# Side-chain substitutions in a minibinder against an anti-sigma factor antagonist

The target is an anti-sigma factor antagonist from Nocardiaceae, or possibly one domain of it.

Target sequence: MPDSSSGPRFEIEVEAFGSTSVVTVIGDIDMTTTESFRSAIESALTASPTALVVDFTEVGFLGTSAMTVLVSAHDRVGEETSILVVANKPATRRPFELAGLTDVLSVHSTRTSAVESAQGSGPGTD

Starting binder sequence: SLESENAVMLPLLTAVVRLKRILFERGDQLSEEKREEIRRFIRRAQHYKRRFDAGRLTEEDEEEVSELHREMAAFIAEVLQ

The predicted pose of the binder on its target:
Amino acid sequence: MPDSSSGPRFEIEVEAFGSTSVVTVIGDIDMTTTESFRSAIESALTASPTALVVDFTEVGFLGTSAMTVLVSAHDRVGEETSILVVANKPATRRPFELAGLTDVLSVHSTRTSAVESAQGSGPGTD
Amino acid sequence: SLESENAVMLPLLTAVVRLKRILFERGDQLSEEKREEIRRFIRRAQHYKRRFDAGRLTEEDEEEVSELHREMAAFIAEVLQ
Repeated sequence: MPDSSSGPRFEIEVEAFGSTSVVTVIGDIDMTTTESFRSAIESALTASPTALVVDFTEVGFLGTSAMTVLVSAHDRVGEETSILVVANKPATRRPFELAGLTDVLSVHSTRTSAVESAQGSGPGTD
Repeated sequence: SLESENAVMLPLLTAVVRLKRILFERGDQLSEEKREEIRRFIRRAQHYKRRFDAGRLTEEDEEEVSELHREMAAFIAEVLQ
């Protein structure tokens, strides 16, 4: 596969698990990738899921623009869709803390915790 | 710059979400005066959001956004005490 010689620097995958949509991001979210990220979030919300999990496990840099995208999405969907974030590293968790978003968005250390929280299994604090 | 615009807009939008949550979860426990103040903050913030989305947020707007956010944060702190 020619893919092995020049892997993309940025990838996004959108998946559905029942009424939960999961957006998985690989790479950095900066001004050059923000629109791709915004488009993926909007696509994931088109199905009107009860929860959106945004997994930043494989993200190295999370810019302010990514957080603005998430807050704007949350504002639009209100309480009809829960937005949960997987941020297991200082590079991805600290921006949410500094922006005061940890109570606004549900921030988890693992994908399993976020998905279980989205399905009402109990508080998914990690 | 786009960096400075995002830096002032993120706190403003975060405050909007917090105010909407207060209204949704506790609205019937607030005076009508407090509920109207929340709606006014949201309308004022929406003005800057539209300018930001259109790529028309000016340096003067950024200063006004920062001040509006400080007012909203103070209000939120008062309501949650």

All structures and effects on binding described here come from computation, not experiment.

## T14L

Q: In the starting design, the first baseline, T14 on binder helix 1 rests against target L101. What happens when it becomes leucine?

A: The modelled interface improves, and this mutant becomes the baseline. L14 keeps target L101 and also reaches V71 and V104, although binder L10 loses touch with target A99. The longer, nonpolar side chain probably fills this hydrophobic patch better than threonine.

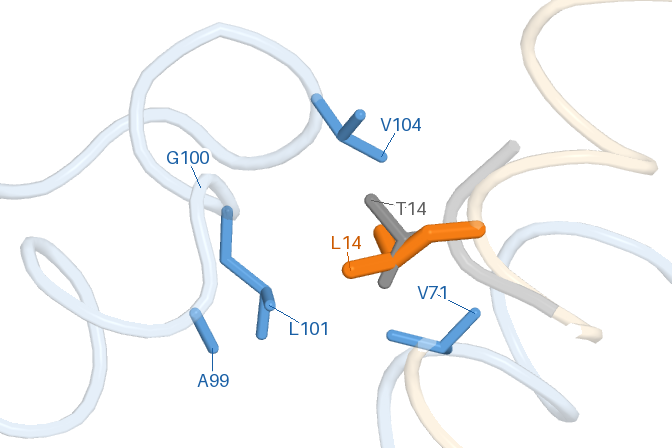
T14L beside target V71, L101 and V104, with the old side chain gray, the new one orange and target residues blue. In every panel, a dashed line is a polar contact in that particular model; some don't hold up in repeat predictions, and the text doesn't count them.

## R18N

Q: Binder R18, on helix 1, hydrogen-bonds to the backbone of target G100 and forms a salt bridge with target D103. How does asparagine fare here?

A: The modelled interface deteriorates sharply, so R18 stays. N18 has no steady contact with the target, plausibly because it is too short to reach the loop and has no charge to attract target D103.

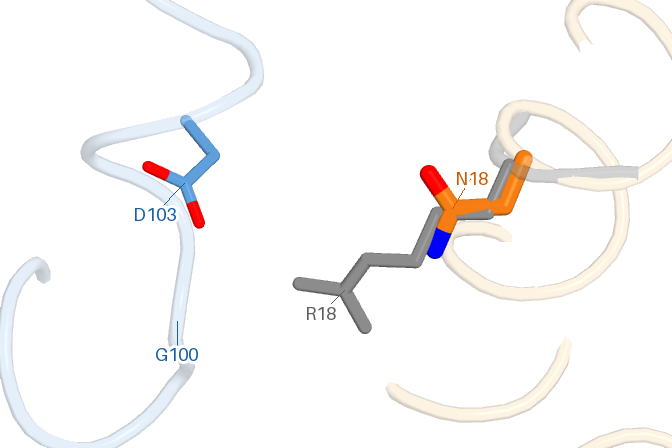
R18N with target G100 and D103.

## L10R and R21E

Q: On binder helix 1, L10 lies against target T64, M67, V71 and L101, while R21 hydrogen-bonds to the backbone of target D103. What follows from L10R and R21E together?

A: A large deterioration of the modelled interface follows, and neither is kept. The mutant cannot be placed reliably on the target. Burying a charge at position 10 could be costly, as could bringing an acid near target D103, but the effects cannot be separated.

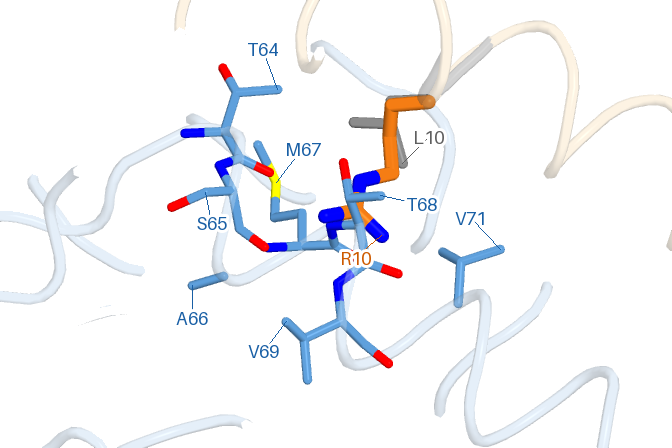
L10R, overlaid on the earlier design's pose, near target T64, M67, T68 and V71.

## N6Y

Q: Binder N6, early in helix 1, touches target T64 and S65 and hydrogen-bonds to T68. What does tyrosine do in its place?

A: It improves the modelled interface and joins T14L in the baseline. Y6 lies against target T34, S65 and T68, with a backbone hydrogen bond to T68. Binder E3, L10 and L13 gain contact with target M31, T68 and S72, respectively, while binder L14 loses target V104. The broad ring seems to cover more surface and may adjust how the helix sits.

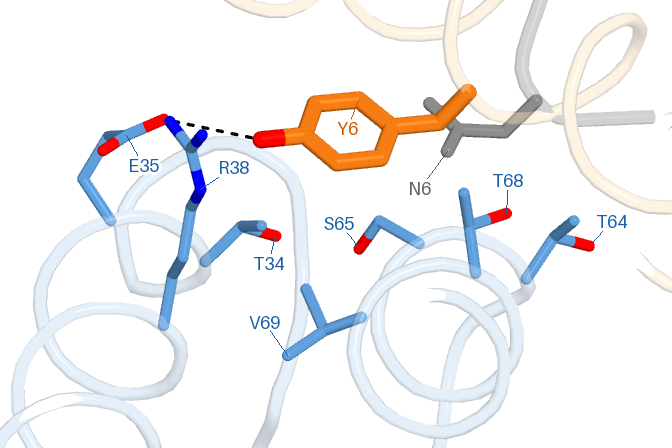
N6Y among target T34, T64, S65 and T68.

## F52L

Q: From binder helix 2, F52 leans on target T68. How does the interface respond to leucine?

A: The modelled interface deteriorates, and F52 is retained. L52 only grazes target T68, though binder L14 regains target V104. Leucine is still hydrophobic, but probably lacks the ring's reach from the second helix.

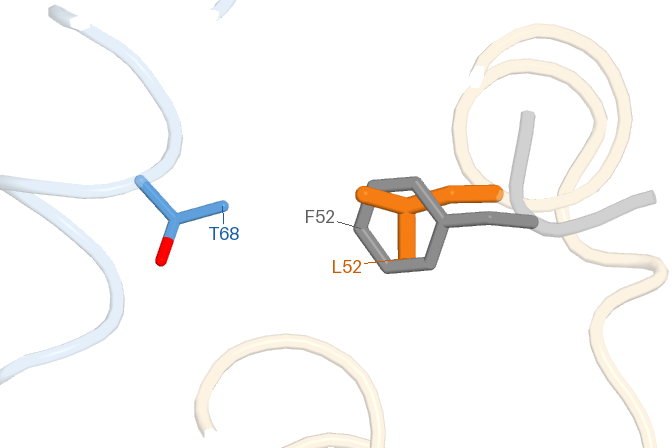
F52L next to target T68.

## Y6L

Q: Binder Y6 contacts target T34, S65 and T68. What is the effect of exchanging it for leucine?

A: The modelled interface deteriorates severely, leaving the baseline as it is. No dependable binding arrangement emerges, so there are no new contacts to interpret. Hydrophobicity alone appears insufficient here, and tyrosine's flat ring, its hydroxyl or both may matter.

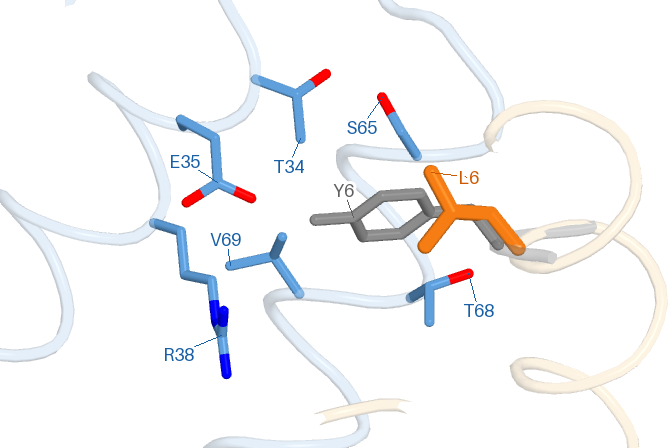
Y6L, superimposed on the earlier design's pose, with target T34, S65 and T68.

## Y6E

Q: Suppose binder Y6, spanning target T34, S65 and T68, becomes glutamate instead. What results?

A: The result is a steep deterioration of the modelled interface, and Y6 stays. E6 touches only target S65, and binder L10 loses target T68. Losing the ring's coverage is a likely cause, and an acid may also be unwelcome near target E35.

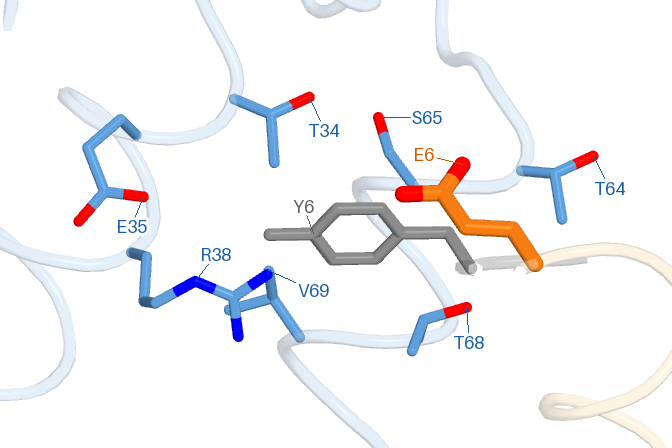
Y6E near target T34, E35, S65 and T68.

## L13W and K49Q

Q: Binder L13 on helix 1 sits against target S72, which binder K49 on helix 2 just brushes. How does a mutant with L13W and K49Q compare?

A: Its modelled interface deteriorates greatly, and both substitutions are dropped. The binder's position becomes uncertain. Tryptophan may be too bulky to fit against the target helix, but removing the lysine could also contribute.

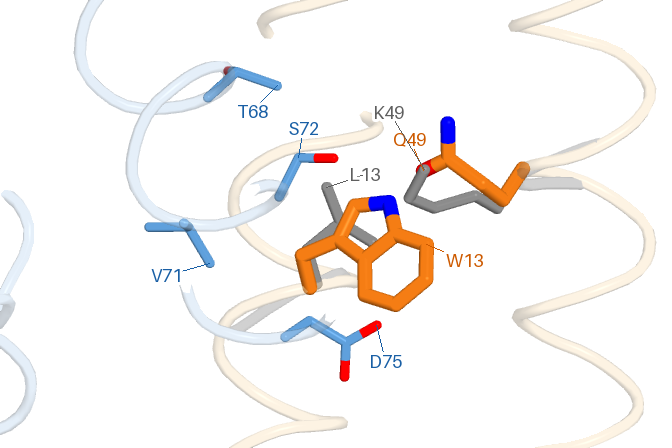
L13W and K49Q, laid onto the earlier design's pose, with target T68, V71, S72 and D75.

## L13K

Q: What if binder L13, the neighbor of target S72, changes on its own to lysine?

A: The modelled interface deteriorates sharply, and the baseline keeps L13. The prediction settles on no trustworthy placement. One possible reason is that lysine's charge would have to shed water where the helices meet, a cost that leucine avoids.

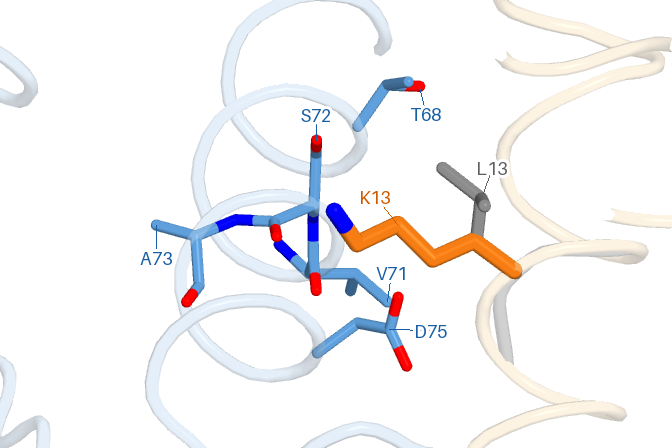
L13K, overlaid on the earlier design's pose, beside target T68, V71, S72 and D75.

## A7V

Q: Binder A7, on helix 1, makes only glancing contact with target T64. What does valine bring?

A: The modelled interface is essentially unchanged, and the substitution is not carried forward. V7 also just skims target T64, suggesting that a short branched side chain adds bulk without useful reach.

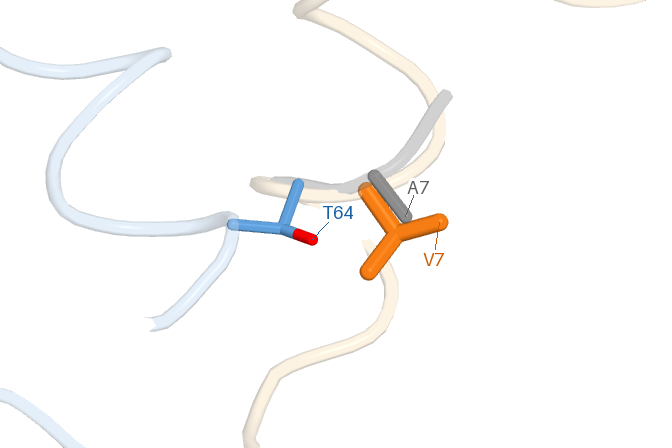
A7V next to target T64.

## L13F

Q: Binder L13 rests on target S72. How does phenylalanine perform at this position?

A: With phenylalanine the modelled interface deteriorates, so leucine remains. F13 touches target T68 and V71 as well as S72, and the contacts alone therefore do not explain the result. The rigid ring may fit less comfortably between the helices despite touching more of the target.

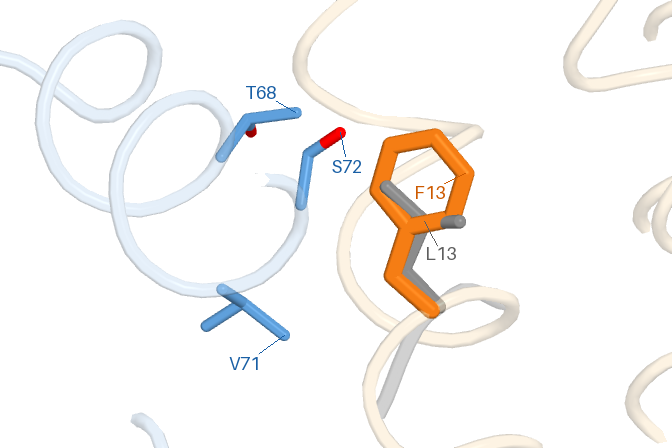
L13F with target T68, V71 and S72.

## K20H

Q: Binder K20, on helix 1, forms a salt bridge with target D75. What comes of substituting histidine?

A: The modelled interface deteriorates by a wide margin, and K20 is kept. H20 hardly reaches target D75. Histidine is shorter and mostly uncharged at neutral pH, so the lost salt bridge is the likely cause.

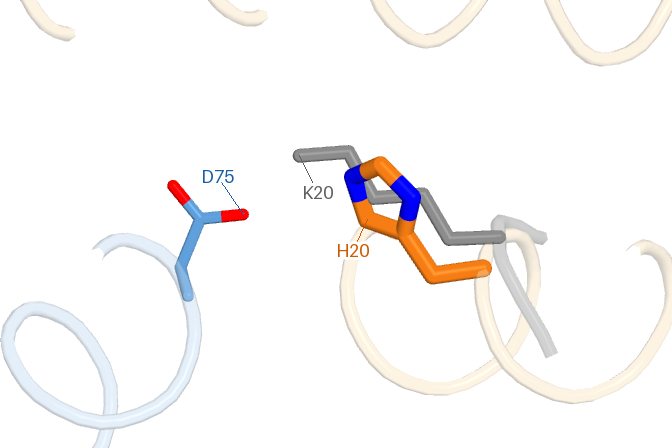
K20H beside target D75.

## R18K

Q: In the current baseline, binder R18 hydrogen-bonds to the backbone of target G100. What happens with lysine?

A: The modelled interface holds about level, and R18 stays in the baseline. K18 makes no persistent target contact, so the hydrogen bond seems dispensable. Set beside R18N, this suggests that a long, positive side chain near target D103 matters more than that particular bond.

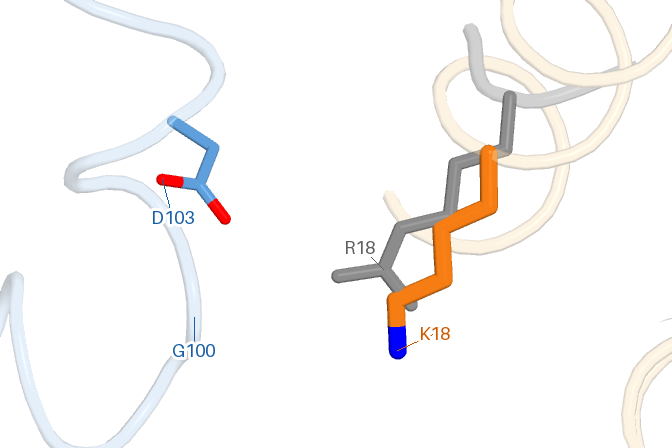
R18K near target G100 and D103.

## K20D

Q: Binder K20 pairs with the negative charge of target D75. How does the mutant with aspartate here fare?

A: Its modelled interface deteriorates severely, and it is set aside. The binder adopts a different pose, with D20 against target R94 and L98 and salt-bridged to R94. Repulsion from target D75 probably disfavors the original arrangement, and the new pairing does not make up for the loss.

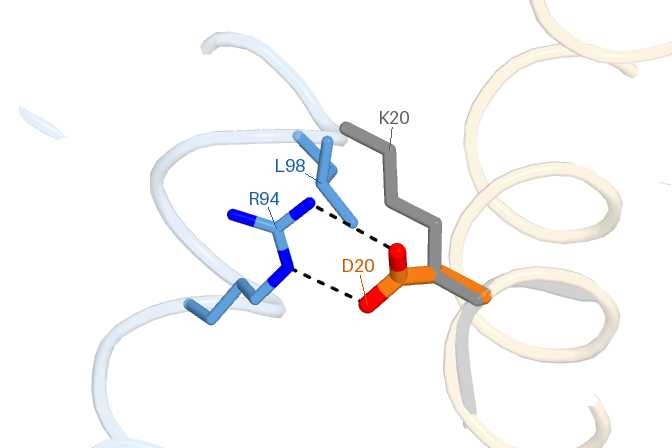
K20D with target R94 and L98, the old binder laid onto the new pose.

## R18L

Q: Leucine now replaces binder R18, the hydrogen-bond partner of the target G100 backbone. What is the outcome?

A: The modelled interface deteriorates, so the baseline is unaltered. L18 finds no stable contact on the target. Lysine also lacks one yet is tolerated, which points to the missing positive charge as the likely difference.

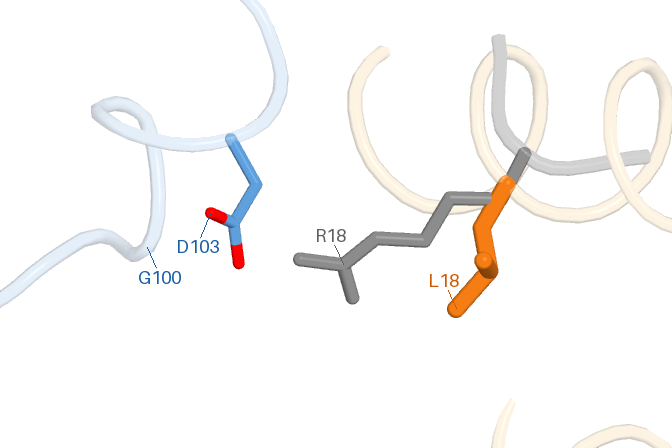
R18L with target G100 and D103.

## V16N and R18L

Q: On binder helix 1, V16 lightly brushes target D75, and R18 bonds to the backbone of target G100. What do V16N and R18L do in combination?

A: The modelled interface deteriorates, and neither substitution is adopted. N16 forms a hydrogen bond to target D75, while L18 again has no lasting partner. R18L is also unfavorable alone, so the added bond apparently fails to offset the loss of arginine.

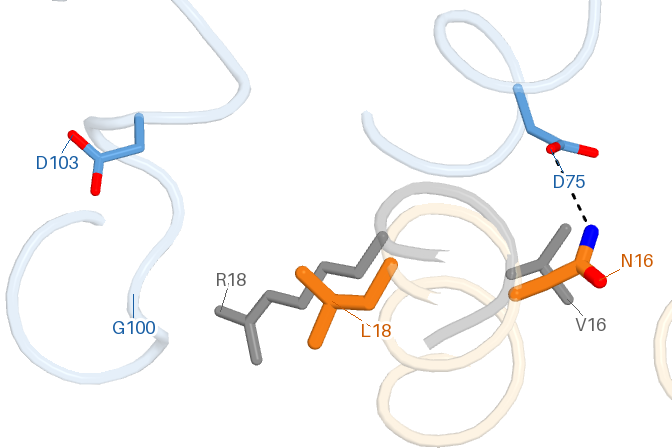
V16N and R18L with target D75, G100 and D103.

## A7Q and Q46R

Q: Binder A7 on helix 1 skims target T64, and binder Q46 on helix 2 grazes target D75. What follows from A7Q and Q46R together?

A: The modelled interface improves, and both enter the baseline. Q7 settles against target T64, whereas R46 has no steady target contact. Binder L14 also gains contact with target V104, and binder V17 with target D75. Glutamine's reach may help, as may arginine's longer-range attraction to an acidic surface, but neither substitution is tested alone.

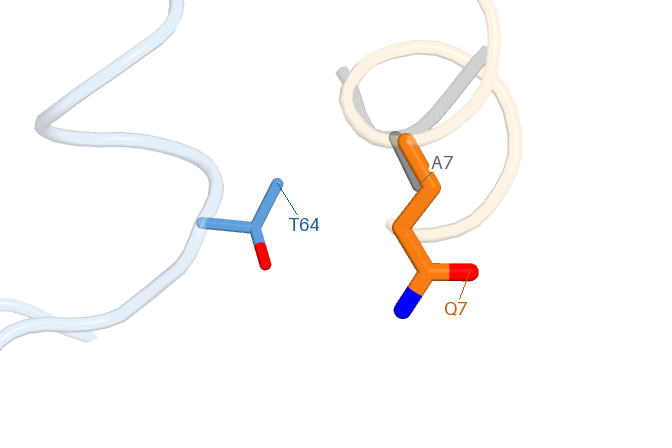
A7Q beside target T64.

## Y6N

Q: Binder Y6 now touches target M31, T34, S65 and T68, with a backbone hydrogen bond to T68. What does restoring the original asparagine do?

A: The modelled interface deteriorates, so Y6 is retained. N6 returns to target T64 and S65 and hydrogen-bonds to T68. Meanwhile binder E3, Q7 and L13 lose their contacts with target M31, T64 and S72, respectively. This supports the idea that tyrosine helps seat the surrounding helix.

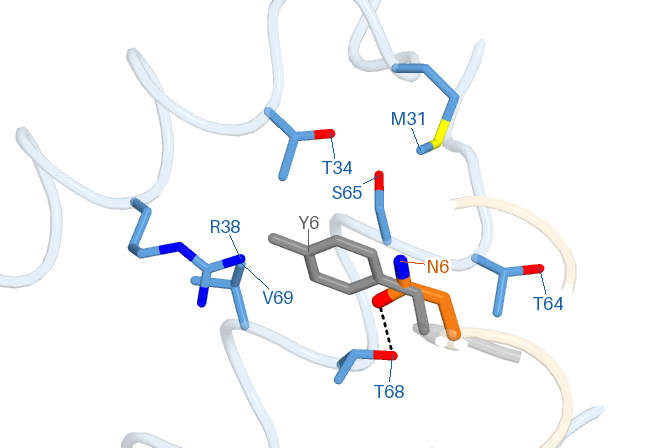
Y6N among target M31, T34, T64, S65 and T68.

## The design with T14L, N6Y, A7Q and Q46R

The best design overall carries these four substitutions. Its modelled interface improves greatly on the starting one and is predicted with confidence.

Final binder sequence: SLESEYQVMLPLLLAVVRLKRILFERGDQLSEEKREEIRRFIRRARHYKRRFDAGRLTEEDEEEVSELHREMAAFIAEVLQ

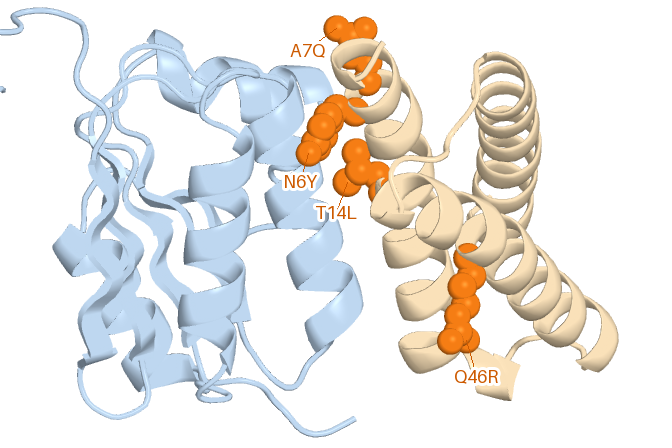
The whole final complex, with the target pale blue, the binder pale orange and the side chains that differ from the start as orange spheres.

## What this target wants from a binder

The predictions favor an interface carried mainly by binder helix 1, with a nonpolar middle. Binder L10 meets target M67, T68 and V71, binder L14 meets target V71, L101 and V104, and binder V17 lies against target H74, D75 and V104. Leucine is preferred to threonine at binder position 14, and to phenylalanine or lysine at position 13, opposite target S72.

Aromatic side chains are favored around target T68. Tyrosine outperforms asparagine, leucine and glutamate at binder position 6, and phenylalanine outperforms leucine at position 52. Binder Q7 and R46 are favored as a pair, with their separate contributions unknown.

Toward the far end of helix 1, the predictions favor long, positive side chains: lysine at binder position 20 for target D75, and arginine or lysine at position 18 near target G100 and D103. Binder R21 bonds to the same target loop, though it is never changed alone.

For predicted binding, the changes to avoid are removing the positive charge at binder position 18 or 20, giving up the ring at 6 or 52, and putting a charge or a bulky ring at 13. The pairing of L10R with R21E is also strongly disfavored. Extra contacts are no guarantee of improvement, and the predictions favor those that preserve both the nonpolar fit and the charge pairing.